# Binding a DUF3768 domain, swap by swap

The surface this binder covers is an exposed strand edge and the helices beside it, on a DUF3768 domain-containing protein from Alphaproteobacteria. Every structure here is predicted, and every binding outcome is computed from those structures rather than measured.

Target sequence: MTSREDVLVIRRLNDELRQKCRDGRVLITQGVLSLPQDLIRKVLTAIEAFDTFTPDNDPYGEHDFGSVKVDGTLVFWKIDYYDRTMEAGSPDPSDPDVTTRVLTIMLAEEY

Starting 75-residue minibinder: SIIYEDEAEIEAELGASILEVLRSLVGEEPFRVEEFEEDGDTYYVLYQGDNRVMLFQITPKELPSIFDKEFSDNQ

Predicted structure:
């Protein structure tokens, strides 16, 4: 039941969290944190700059999942929508007042 | 809770890897970090000026099992 207008709002909110890390939670796995510092920086920069969404990898257009490969290391990122108590899924992912948006960054083998 | 007032304090107390993550996440503007513990988990609230900017956490390496359990909803 998500309208086209709602999808565009969701996409904008997801892009803002990924690109500017605002108004959400960022979870990073211990595996990512254990990478060499220069690789951590490169990975986070690549995630911020990620723009290779296609109908095959992003069929609903929400920009809520992707991967980057940096110096042979494959890292996944994913945005999930929870309610404000983190007990259930968001009742309306296009409304930030009722949504906790969570960006998780993990190694591919941790997914 | 513990407050870290600048990047030098963050690096000295939390380490360079965490500083690199935080700097990459919030950009070049000055920030400070408040550290909390809840149920054995540590999380960080980032501020720029008086504005709360975001919440950051580190998850265990065994994410798939814990991730499914912790983020499963009742729907």
């Amino acid at each position: 039941m998500t309208s086209r207008e709602d999808v565009l709002v969701i996409r904008r909110l997801n892009d803002e969290l990924r690109q500017k890390c605002r108004d959400g939670r960022v979870l990073i796995t211990q595996g990512v944190l254990s990478l060499p510092q220069d690789l951590i920086r490169k990975v986070l920069t690549a995630i911020e700059a990620f723009d290779t969404f296609t109908p095959d990898n992003d069929p609903y257009g929400e920009h809520d999942f992707g991967s980057v490969k940096v110096d042979g290391t494959l890292v996944f990122w994913k945005i999930d929508y929870y309610d404000r108590t983190m007990e259930a899924g968001s009742p309306d992912p296009s409304d930030p007042d009722v949504t906790t948006r969570v960006l998780t960054i993990m190694l591919a083998e941790e997914y | 809770s513990i407050i870290y007032e600048d990047e030098a304090e963050i690096e000295a107390e939390l380490g360079a890897s965490i500083l690199e993550v935080l700097r990459s996440l919030v950009g070049e503007e000055p920030f400070r970090v408040e550290e909390f513990e809840e149920d054995g988990d540590t999380y960080y609230v980032l501020y720029q000026g008086d504005n709360r900017v975001m919440l950051f956490q580190i998850t265990p390496k065994e994410l798939p099992s814990i991730f499914d359990k912790e983020f499963s909803d009742n729907q």

The binder's fourth strand forms backbone hydrogen bonds with target Val26, Ile28 and Gln30, while its second helix lies against target residues including Cys21, Leu33, Arg41 and Leu44. Each trial makes two swaps in the parent sequence, the best binder so far, and is compared with it.

## Trial 1

Q: Do L25I and T59V raise, lower or preserve binding?

A: They roughly preserve predicted binding. In the binder's second helix, Ile25 keeps target Cys21 but loses Val26. In its fourth strand, Val59 retains threonine's contacts and adds target Thr29. The pose shifts, and losses may offset gains. The parent sequence stays.

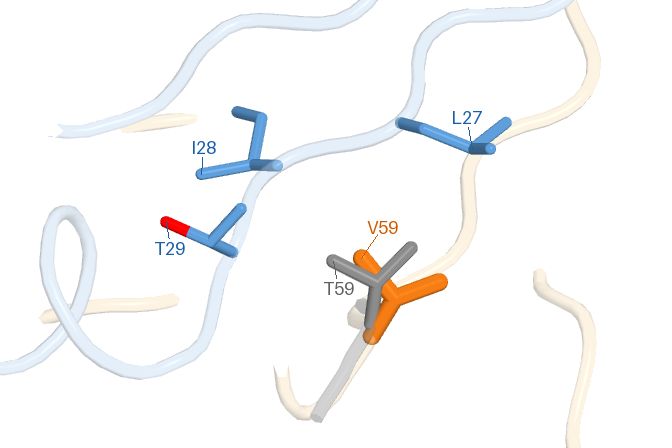
T59V beside target Leu27, Ile28 and Thr29, with the old side chain gray, the new one orange and the target blue. Only one of the repeated predictions is pictured each time, with dashes for its possible hydrogen bonds; the text goes by what most predictions agree on, which may be fewer bonds.

## Trial 2

Q: What happens to binding if I introduce I58A and L63I?

A: Predicted binding decreases sharply. Binder Ile58 had rested against target Gln30 and Leu33, and binder loop residue Leu63 against target Thr29 and Met106. The variant cannot be placed reliably. Alanine plausibly leaves a gap, though either swap could be responsible.

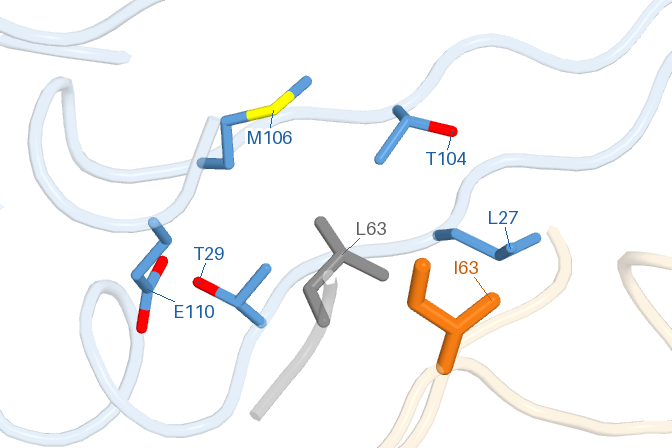
L63I laid onto the parent sequence's pose, near target Thr29 and Met106.

## Trial 3

Q: Do S24M and V53N strengthen the binder's hold?

A: No, modelled binding gets weaker. Binder Ser24 had touched target Leu44, while binder Val53 only grazed target Cys21, Arg22 and Asp23. Asparagine generally suits strands less well than valine, but without a dependable pose the cause remains open.

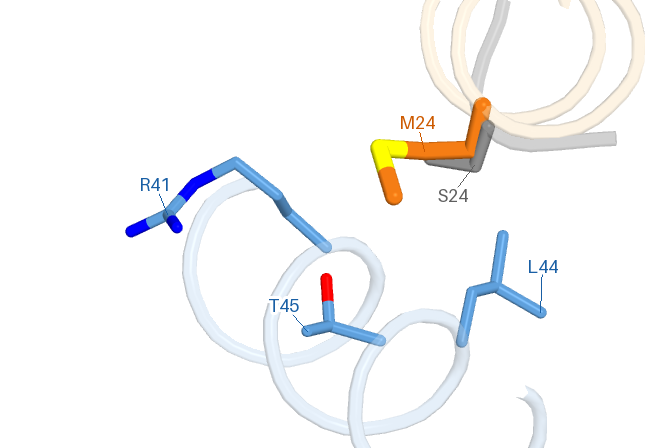
S24M near target Arg41, Leu44 and Thr45.

## Trial 4

Q: Is binding raised, lowered or preserved by L25E and V53L?

A: It is greatly lowered in the prediction, and no trustworthy pose emerges. Binder Val53 had made little contact, but Leu25 had covered target Cys21 and Val26. Pressing a charged glutamate against those nonpolar side chains is probably costly.

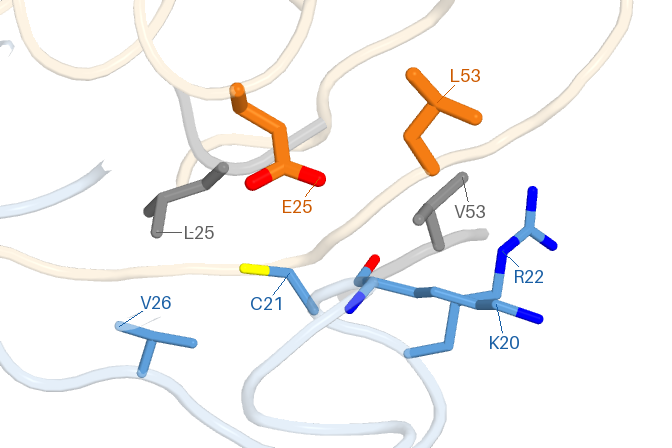
L25E and V53L near target Cys21, Arg22 and Val26.

## Trial 5

Q: Suppose L25E comes with L63V. What happens?

A: Computed binding drops steeply, leaving the pose uncertain. Valine shortens the binder side chain that had reached target Thr29 and Met106. Glutamate, shared with the previous trial, is the natural suspect, although it is never tested alone.

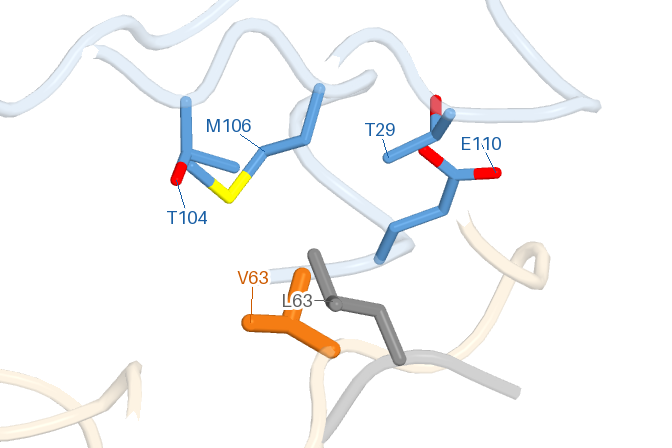
L63V near target Thr29, Thr104 and Met106.

## Trial 6

Q: Do E20F and L55G tighten the binder's grip?

A: Yes, predicted binding strengthens. On the binder helix, Glu20 had leaned on target Arg41; Phe20 also reaches target Gln37 and Ile40, probably because its broad ring covers more nonpolar surface. Binder Gly55 gives up leucine's contact with target Arg25 but adds a backbone hydrogen bond to Gly24. Either swap may contribute, and both enter the parent sequence.

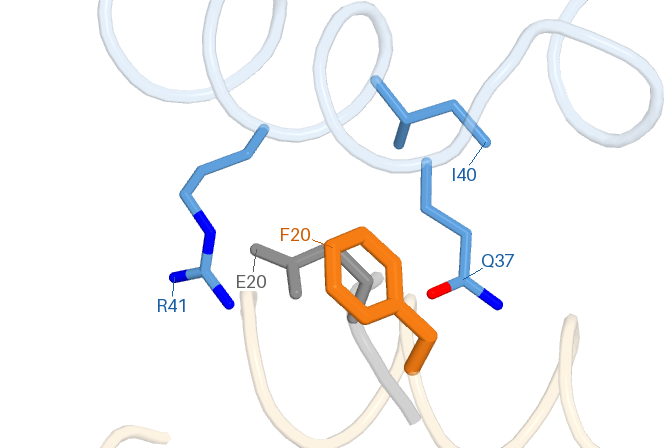
E20F beside target Gln37, Ile40 and Arg41.

## Trial 7

Q: Do L25Y and G55A raise, lower or preserve binding?

A: They lower modelled binding substantially. Binder Leu25 had reached target Cys21, Val26 and Leu44; tyrosine keeps only Cys21. Binder Ala55 touches target Arg25 but loses the bond to Gly24. The pose shifts and binder Val53 lets go of target Arg22 and Asp23, perhaps because tyrosine is too bulky.

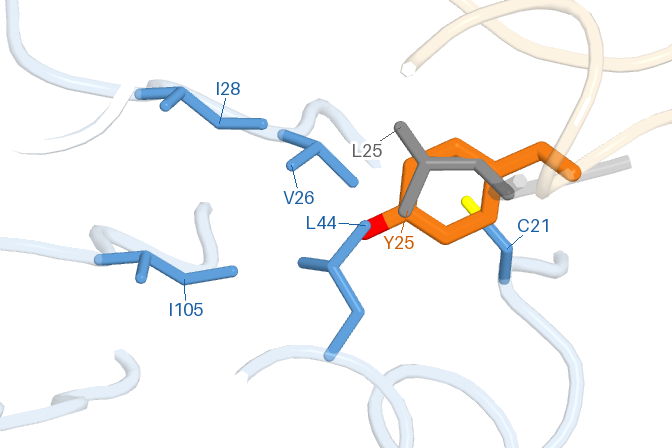
L25Y near target Cys21, Val26 and Leu44.

## Trial 8

Q: If I make F20R and L25A, how does binding respond?

A: It is predicted to fall a long way, with no reliable placement. Arginine replaces the binder's ring with a positive charge near target Arg41, while alanine removes most of the side chain that met target Cys21, Val26 and Leu44. Repulsion and lost packing are both plausible.

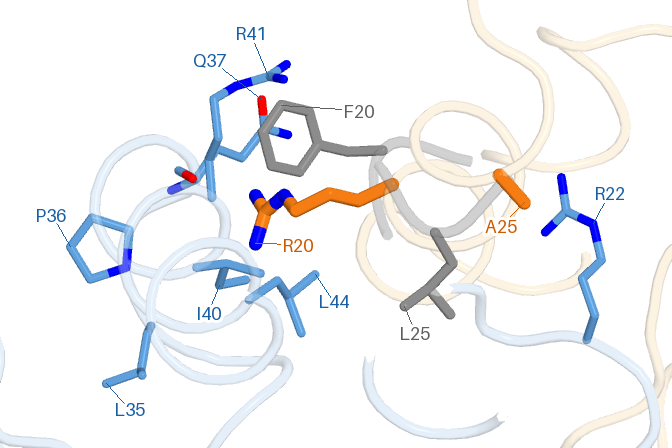
F20R and L25A laid onto the parent sequence's pose, near target Gln37, Arg41 and Leu44.

## Trial 9

Q: Do M54I and F56W strengthen binding?

A: No, computed binding becomes much weaker. Binder Met54 had sat against target Cys21 and Val26, and binder Phe56 against target Val26 and Ile28. The new arrangement is unclear, but branching near the backbone or a larger ring may crowd the paired strands.

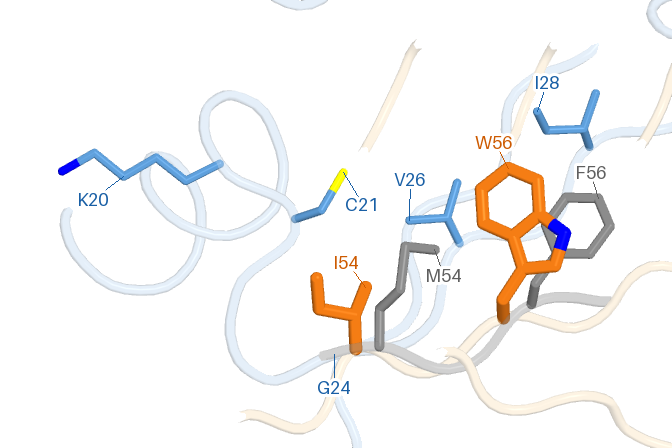
F56W and M54I near target Cys21, Val26 and Ile28.

## Trial 10

Q: Does binding rise, fall or hold with L25A and L63V?

A: It falls heavily in the model, which finds no convincing pose. Both swaps shorten binder leucines, one facing target Cys21, Val26 and Leu44, the other target Thr29 and Met106. Staying nonpolar may not suffice when reach is lost.

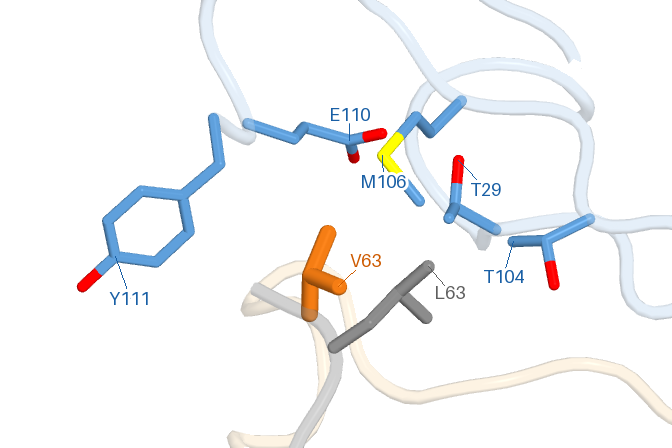
L63V near target Thr29, Met106 and Tyr111.

## Trial 11

Q: What happens when M54F and G55W go in?

A: Predicted binding decreases greatly. Binder Phe54 keeps methionine's partners, target Cys21 and Val26, and binder Trp55 adds contact with target Arg25. However, binder Leu25 loses target Val26, and binder Gln57 loses its hydrogen bond to target Arg25. The large rings may displace their neighbours.

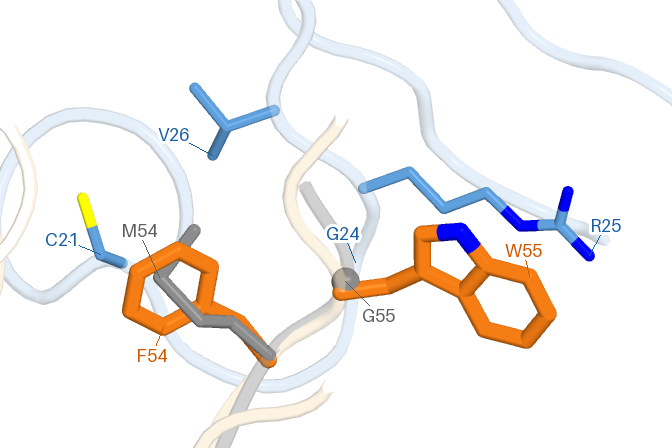
G55W and M54F beside target Cys21, Gly24, Arg25 and Val26.

## Trial 12

Q: Do G55I and T59I give the binder a firmer hold?

A: Yes, modelled binding strengthens. Binder Ile55 keeps glycine's backbone bonds and adds packing against target Arg25. Binder Ile59 retains target Leu27 and Ile28, adding Thr29 and a backbone bond to Gln30. The pose shifts, and binder Leu25 loses target Val26. Isoleucine favors strands, so it may steady the pairing. Both swaps join the parent sequence.

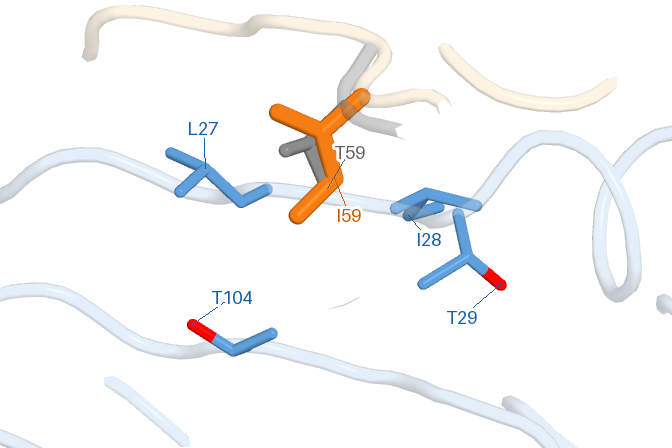
T59I beside target Leu27, Ile28 and Thr29.

## Trial 13

Q: Do S24M and M54L raise, lower or preserve binding?

A: They raise predicted binding. Binder Ser24 had only brushed target Leu44, whereas the longer methionine lies against both Arg41 and Leu44. Binder Leu54 keeps target Cys21 and Val26, and in the shifted pose binder Leu25 regains target Val26. Both swaps are carried forward. The loss with S24M in trial 3 may therefore reflect V53N or the different parent sequence.

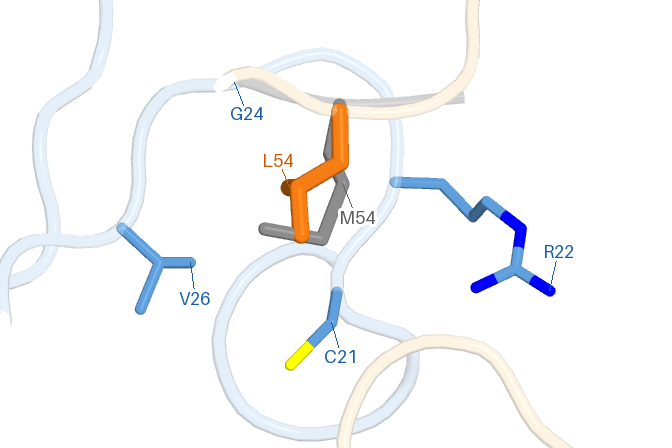
M54L beside target Cys21, Arg22 and Val26.

## Trial 14

Q: Say I introduce L25F and Q57M. What happens to binding?

A: Computed binding decreases sharply. Binder Phe25 adds target Ile28 to leucine's contacts. But binder Gln57 had hydrogen-bonded to target Arg25 and the backbone of Val26 and Ile28, and methionine scarcely reaches that strand. Since methionine can make the same backbone bonds, their loss probably reflects the shifted pose, perhaps forced by the ring.

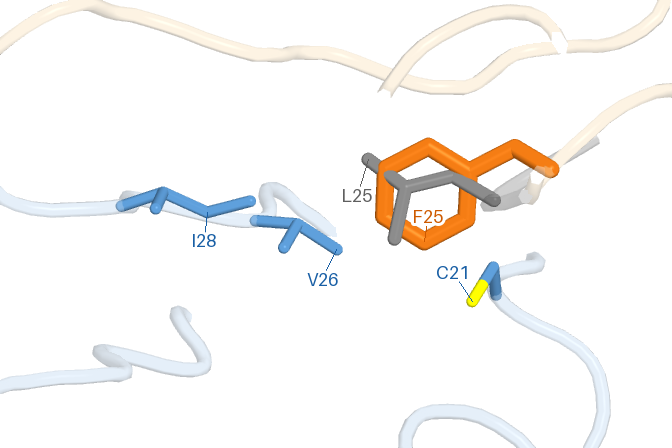
L25F beside target Cys21, Val26 and Ile28.

## Trial 15

Q: Do F56H and E62D strengthen the interaction?

A: No, it is expected to be far weaker, and the pose is unresolved. Binder loop residue Glu62 had only skimmed target Glu110 and Tyr111. Suspicion falls more on binder His56, a polar replacement for the ring that covered target Val26 and Ile28.

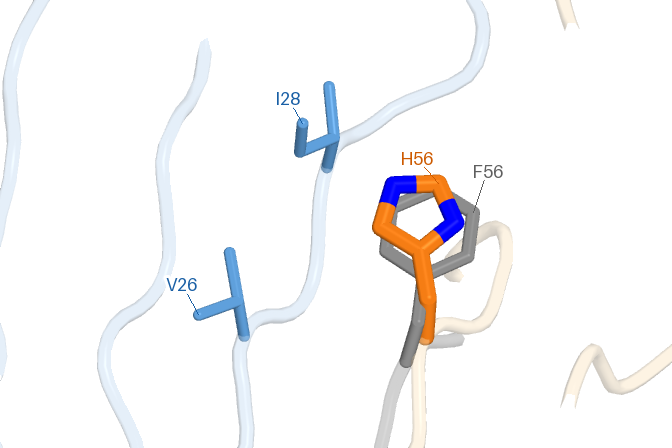
F56H near target Val26 and Ile28.

## Trial 16

Q: Is binding raised, lowered or preserved by I18V and Q57D?

A: Predicted binding is lowered. Binder Val18 meets target Leu33, which isoleucine hardly touched. Binder Asp57 keeps its backbone bonds and turns the hydrogen bond with target Arg25 into a salt bridge. The pose shifts and binder Ile58 loses target Gln30, but the contacts do not clearly explain the decline.

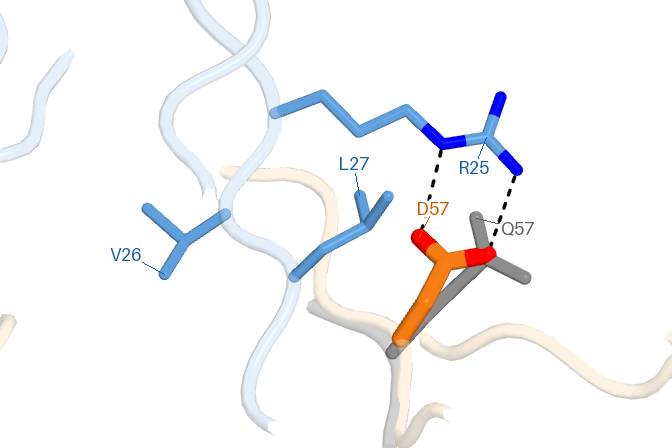
Q57D beside target Arg25, Val26 and Leu27.

## Trial 17

Q: What becomes of binding with S17N and D68W?

A: Modelled binding decreases. Binder Ser17 had rested on target Leu33; in a shifted pose, asparagine hydrogen-bonds to target Gln37 and the backbone of Leu33 and Leu35. Binder Trp68 grazes target Thr104, where aspartate had no lasting contact. The new bonds may not repay the cost of shedding water.

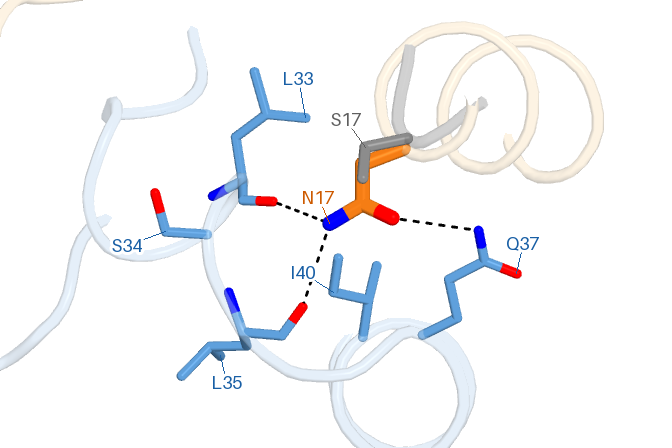
S17N near target Leu33, Leu35 and Gln37.

## What this target wants

The best design comes from trial 13 and is predicted to bind far better than the start. It carries E20F, S24M, M54L, L55I and T59I.

Final sequence: SIIYEDEAEIEAELGASILFVLRMLVGEEPFRVEEFEEDGDTYYVLYQGDNRVLIFQIIPKELPSIFDKEFSDNQ

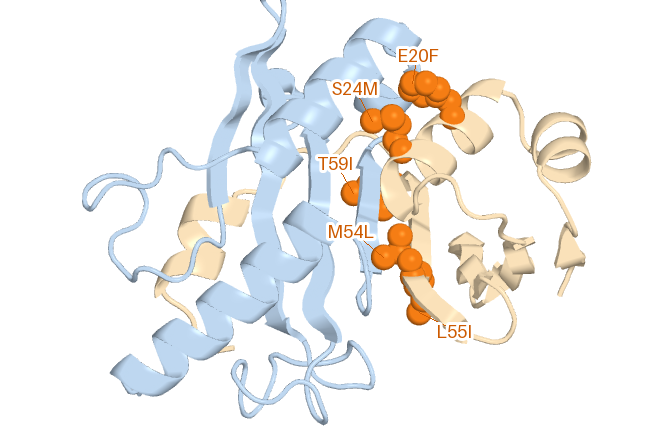
The final complex, with the target pale blue, the binder pale orange and side chains that differ from the start as orange spheres.

The predictions favor a binder strand whose backbone pairs along the target from Asp23 to Gln30. Binder Leu54 and Phe56 cover the nonpolar patch of target Cys21, Val26 and Ile28. Binder isoleucines 55, 58 and 59 supply further packing, and neutral Gln57 hydrogen-bonds to target Arg25.

On the binder helix, they favor an aromatic ring at 20 against target Gln37, Ile40 and Arg41, a long nonpolar chain at 24 reaching target Leu44, and a medium aliphatic residue at 25.

Because swaps come in pairs, individual preferences remain inferences. The predictions argue against charge, rings or alanine at binder position 25, histidine or tryptophan at 56, large rings at 54 and 55 together, and trimming Ile58 or replacing Leu63. Added hydrogen bonds or salt bridges do not by themselves ensure better predicted binding.